# Side-chain requirements of a minibinder against a legume monodehydroascorbate reductase

The target was a protein from Fabaceae annotated as a putative monodehydroascorbate reductase (NADH), of which the sequence used may represent one domain. The binder was a helical miniprotein of 93 residues.

Target sequence: MEGQEYLKKSKVIKIDSKKSWEHYISYATNQSYPVVVHFSAFWCVPSIQMNPFFQELASNYQDVLFLTLDVDEVKEIASKMEIKAIPTFLFLNGGTLVDKIVGANPDEIRKRVDHFIQSTPS

Starting binder sequence: SAMLRRAGRRYERIVADLRAAVAASDLAGIRRVLEELSAAQSDVAAESARLDVSDEAWEQVPAQNRSVSLRSIAILRTNPLARPFLREFFGLN

The site on the target comprised the loop residues W43 and C44, an adjoining helix bearing V45, P46, I48 and Q49, and a loop running from I83 to I86, together with V71, D72, K75 and V102. All structures and binding changes described here were computed, not observed experimentally.

## 1. Q41K and P62D

Binder Q41, in helix 2, hydrogen-bonded to the backbone of target W43 and V45 and lay against P46, while binder P62, in helix 3, rested on W43. In the Q41K/P62D variant, predicted binding was far weaker than in the parent sequence, here the starting design. No reliable bound arrangement emerged, possibly because charges are costly to bury against this largely nonpolar patch.

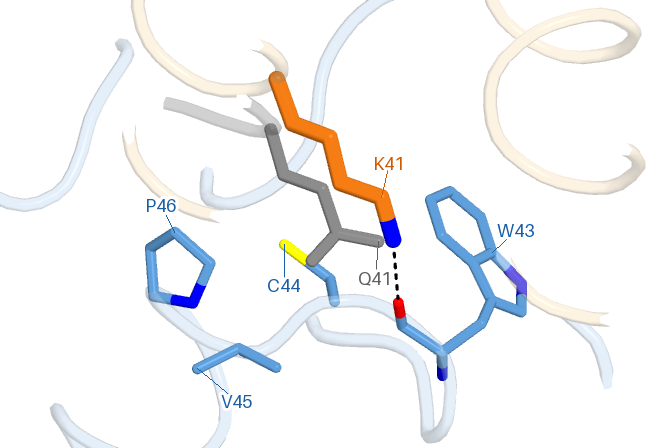
Q41K beside target W43, V45 and P46, with the old side chain in gray, the new one in orange and target residues in blue. These views use one predicted model apiece and draw its polar contacts as dashes; the text goes by what most predictions agree on, which may be fewer bonds.

## 2. S38I, Q41L and S42I

Besides Q41, this candidate replaced binder S38, which touched target V45 and hydrogen-bonded to Q49, and binder S42, which grazed P46. Its computed association with the target was strongly disfavored relative to the parent sequence. The binder could not be placed with confidence. Leucine cannot reproduce the glutamine's side-chain hydrogen bonds, which may have contributed.

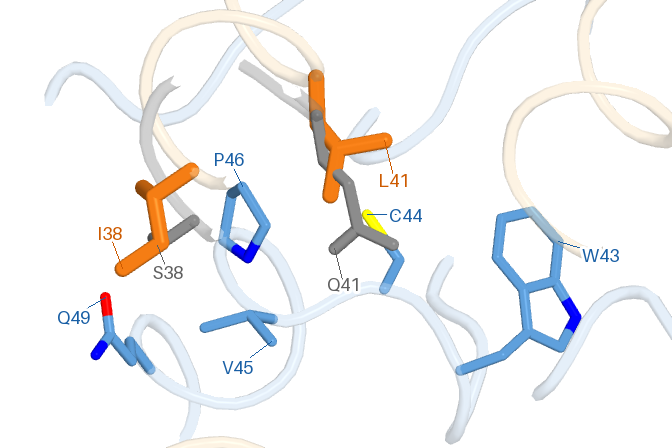
Q41L and S38I near target W43, V45, P46 and Q49.

## 3. R66Y and L70I

In binder helix 3, R66 lay against target W43 and formed a salt bridge with D72, and L70 contacted target F42. Following R66Y and L70I, the modelled complex was about equally stable, and the parent sequence was retained. Y66 met target F42 and W43, while I70 still reached F42. Added aromatic contact may have offset the lost salt bridge.

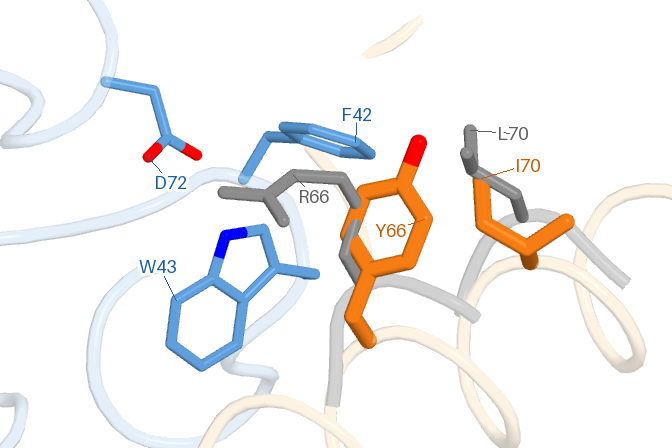
R66Y and L70I with target F42, W43 and D72.

## 4. S38V and F89Q

Binder S38 and the helix 4 residue F89 both touched target V45, with the serine also bonding to Q49. With S38V and F89Q, the binder was predicted to end up binding far worse. Its position was too uncertain to assign contacts, although removing both a hydroxyl and an aromatic ring plausibly disturbed the fit around V45.

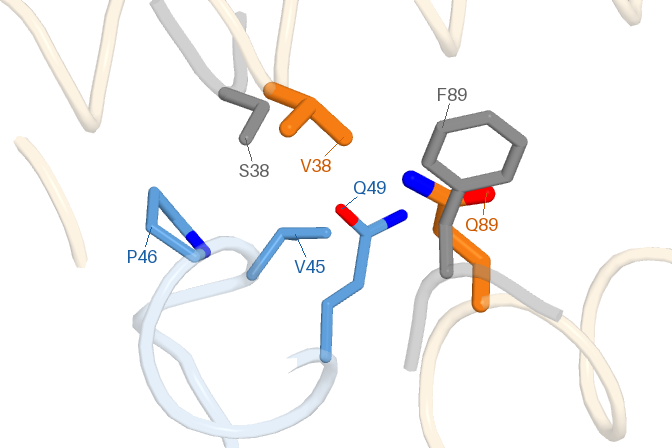
S38V and F89Q near target V45, P46 and Q49.

## 5. S38T and F89N

The same binder neighbors of target V45 were next changed to threonine and asparagine. In this variant, predicted recognition of the target was poorer than in the parent sequence. T38 contacted target V45 and P46, while N89 touched V45 and took over hydrogen bonding to Q49. A small amide may have covered the valine less well than a phenyl ring.

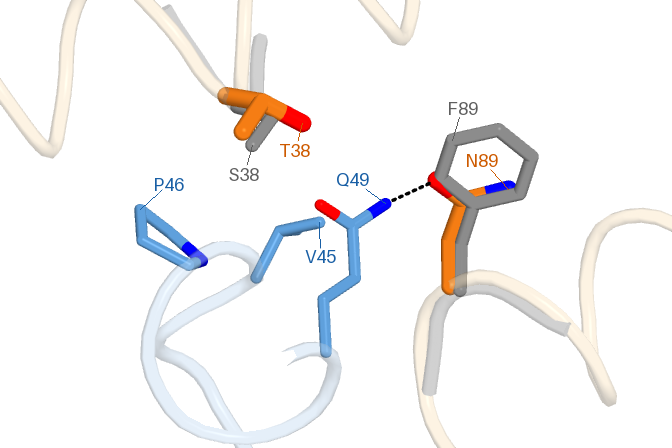
S38T and F89N alongside target V45, P46 and Q49.

## 6. I30V and P62L

Binder I30, in helix 2, had no persistent target contact, whereas P62 rested on target W43. In simulations of the complex, the I30V/P62L variant bound far more favorably, and it became the parent sequence.

L62 kept the W43 contact, and V30 remained uninvolved. Binder S48 gained a hydrogen bond to the backbone of target K84, and the backbone of binder V53 also bonded to K84, although binder R66 now approached the like-charged target K75. Replacing proline may have relaxed helix 3 and improved its seating, but neither mutation was tested alone.

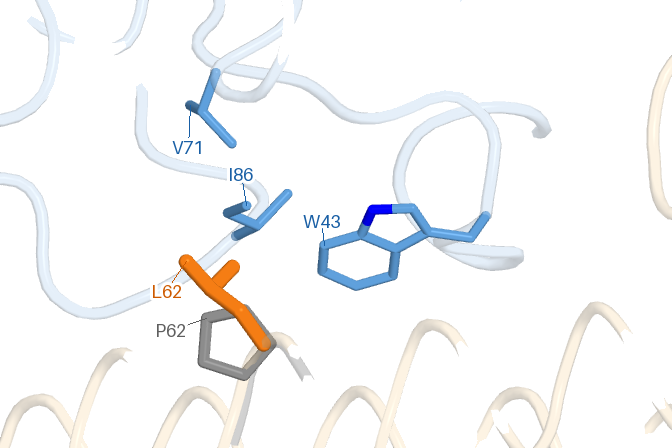
P62L among target W43, V71 and I86.

## 7. N65Q, F89M and F90W

Binder N65, in helix 3, contacted target W43, while F89 and F90 covered target V45. In the N65Q/F89M/F90W variant, computed binding was about as strong as in the parent sequence, which was kept. Q65 stayed on W43, and the backbones of binder M89 and E88 bonded to target Q49. W90 touched W43 and V45 and hydrogen-bonded to the W43 backbone, which binder Q41 ceased to do. Gains and losses apparently balanced.

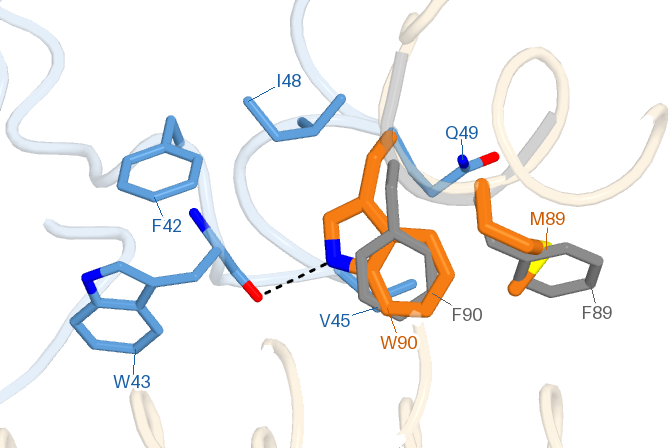
F90W and F89M with target W43, V45 and Q49.

## 8. S48W, V53Q and S69W

Binder S48, in helix 2, and V53, in the following loop, held target K84, while binder S69 touched W43 and bonded to its backbone. For the binder carrying S48W, V53Q and S69W, predicted association was strongly disfavored. W48 kept the K84 bond and W69 lay against target F42 and W43, but the hydrogen bonds from positions 53 and 69 disappeared. Binder A49 also lost target V102, and binder W58 lost I83, suggesting that the added bulk displaced the helices.

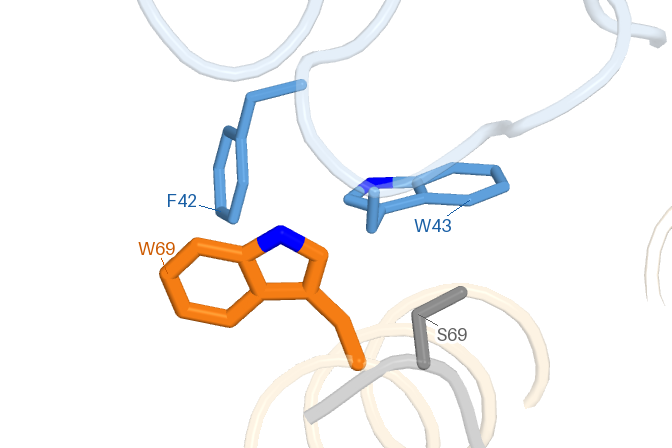
S69W next to target F42 and W43.

## 9. Q41W and S42Y

Aromatic residues replaced binder Q41, which bonded to the target backbone at W43 and V45, and binder S42, which scarcely reached P46. Following these mutations, the complex was predicted to be far less stable. No dependable binding geometry was found, perhaps because large rings could not fit where the glutamine had bonded.

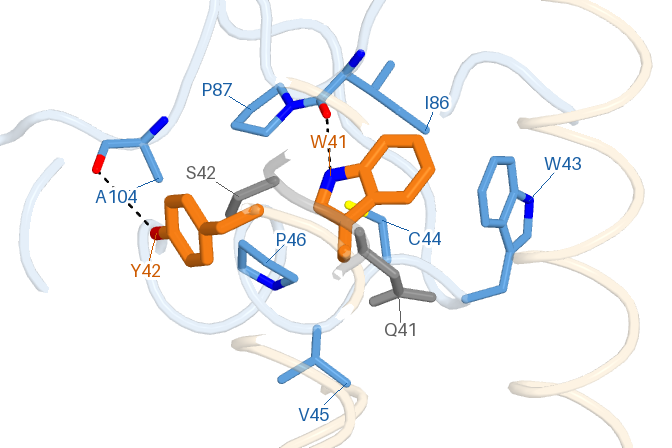
Q41W and S42Y near target W43, V45, P46 and I86.

## 10. E35R, L62M and L70A

Binder E35, in helix 2, made no lasting target contact, while L62 and L70 touched target W43 and F42, respectively. With E35R, L62M and L70A, the binder ended up binding better in the model, and this candidate became the parent sequence. M62 remained on W43, and neither R35 nor A70 engaged the target steadily. Flexible methionine may suit the indole surface, but the contacts did not explain the gain.

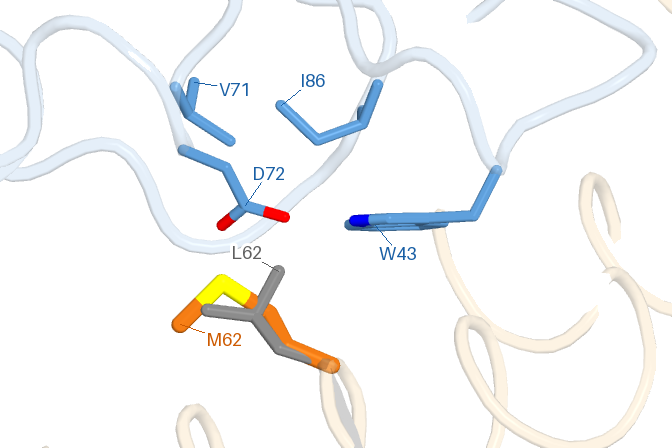
L62M with target W43, V71, D72 and I86.

## 11. Q41S, D55S and E88L

Along with the backbone-binding Q41, this candidate altered binder D55, in helix 3, which formed a salt bridge with target K84, and binder E88, which brushed Q49. Predicted recognition was far poorer than in the parent sequence, and the complex was not reliably defined. Serine was probably too short to replace the glutamine, and it lacked the aspartate's charge.

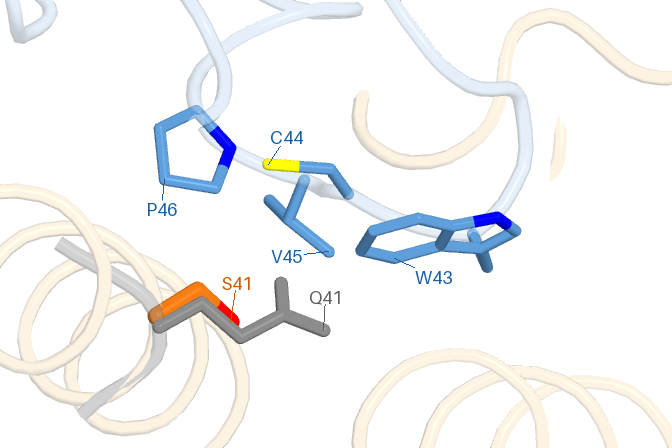
Q41S beside target W43, C44, V45 and P46.

## 12. A45V, S69N and F89Y

Binder A45, in helix 2, lightly touched target A85, I86 and V102. Binder S69 bonded to the W43 backbone, and F89 now contacted target V45 and Q49. In simulations, the A45V/S69N/F89Y variant bound far less favorably than the parent sequence.

The new valine pressed on A85 and I86, N69 bonded to the backbone of target F42 and W43, and Y89 kept its partners. However, binder S48 and V53 lost contacts with target K84, as did binder A49 with V102. Larger side chains may have pushed that region away.

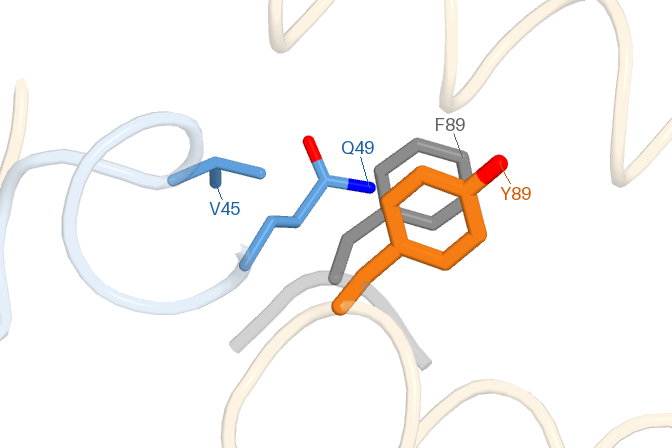
F89Y with target V45 and Q49.

## 13. W58Y and F89L

Binder W58, in helix 3, spanned target I83 to I86 and bonded to the I83 backbone, while F89 met target V45 and Q49. In the W58Y/F89L variant, computed binding was far weaker. Y58 retained only K84 and L89 only Q49, while binder M62 shifted from W43 to I86 and binder S48 lost its K84 bond. The smaller side chains probably covered the site incompletely.

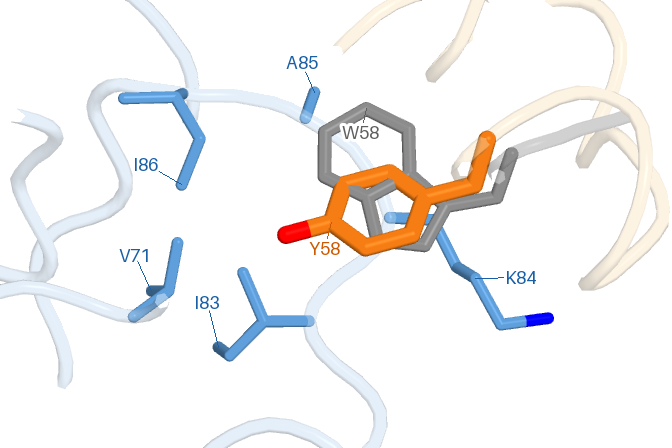
W58Y beside target V71 and I83 to I86.

## 14. N65A and F90Y

Binder N65 and F90 rested on target W43 and V45, respectively. For the binder carrying N65A and F90Y, predicted association was on par with the parent sequence, which was retained. Both replacements kept those partners, although binder L37 lost V45. The amide at position 65 thus seemed dispensable, and tyrosine an adequate ring at 90.

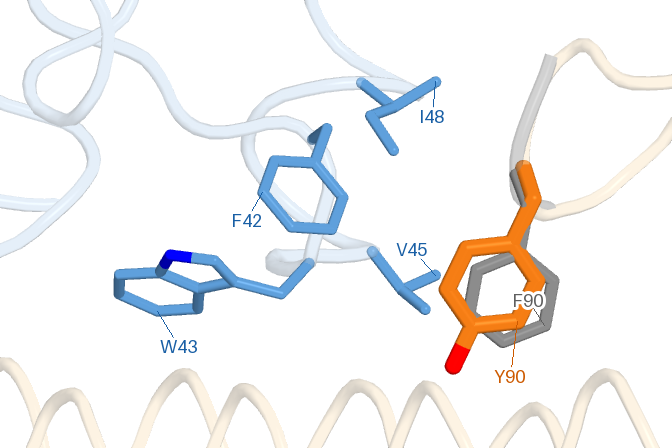
F90Y among target F42, W43, V45 and I48.

## 15. L37K and F90M

Binder L37, in helix 2, and F90 both lay against target V45. Following L37K and F90M, the modelled complex was far less stable. No trustworthy placement was obtained. A charge beside the valine, loss of the aromatic ring, or both could have been responsible.

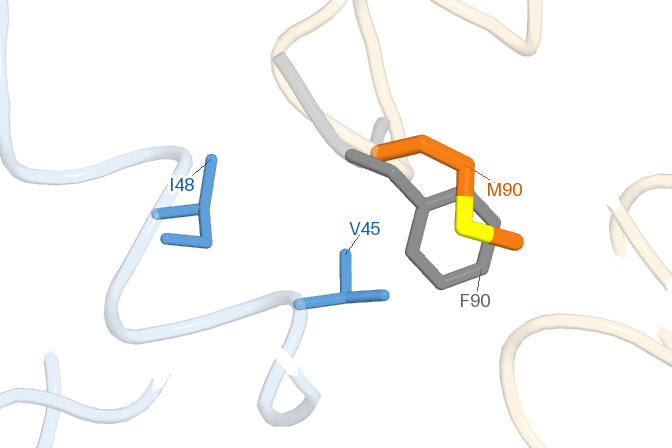
F90M near target V45 and I48.

## 16. R66A, F89M and F90L

Binder R66 engaged target W43 and D72, while F89 and F90 covered target V45. With R66A, F89M and F90L, the binder was predicted to bind far worse. A66 still touched W43 but had no salt bridge, and M89 and L90 only skimmed the target. Since earlier candidates had tolerated F89M or loss of that bridge, reduced aromatic packing was a plausible cause.

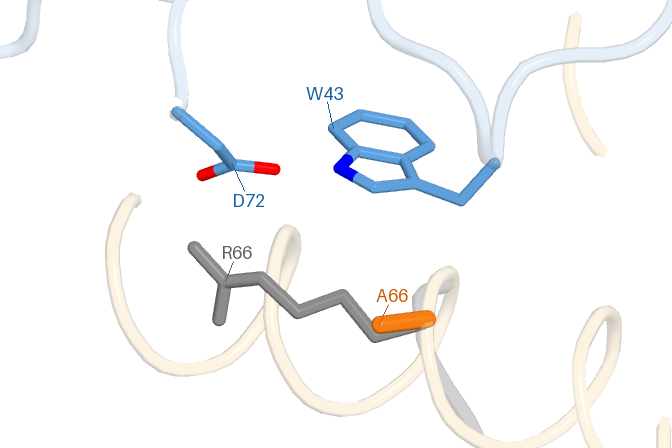
R66A with target W43 and D72.

## The resulting design and the preferences of the site

The best design was candidate 10, which carried I30V, E35R, P62M and L70A relative to the starting binder and was predicted to bind far better than it.

Final binder sequence: SAMLRRAGRRYERIVADLRAAVAASDLAGVRRVLRELSAAQSDVAAESARLDVSDEAWEQVMAQNRSVSARSIAILRTNPLARPFLREFFGLN

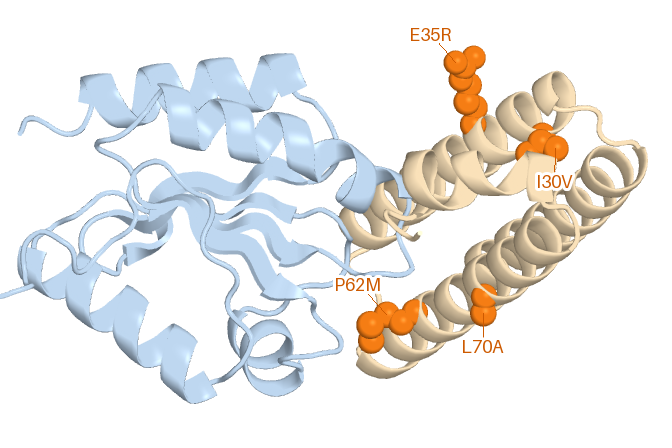
The whole final complex, with the target in pale blue, the binder in pale orange and side chains that differ from the start as orange spheres.

Because mutations were always combined, preferences at single positions remained inferences. Around target W43, the predictions favored glutamine at binder position 41 and serine at 69 to bond with the backbone, and leucine or methionine at 62 to pack against the tryptophan. Target V45 was best served by binder L37, a small S38, F89 and an aromatic residue at 90. The target loop from I83 to I86 favored binder W58, with S48, V53 and D55 holding target K84, and A49 resting on target V102.

Binder positions 65 and 70 appeared permissive, and 66 accepted arginine or tyrosine. The predictions argued against replacing Q41, placing charges at 37 or 62, shrinking W58, stripping the rings from both 89 and 90, or crowding the interface at the binder's small residues 45, 48 and 69.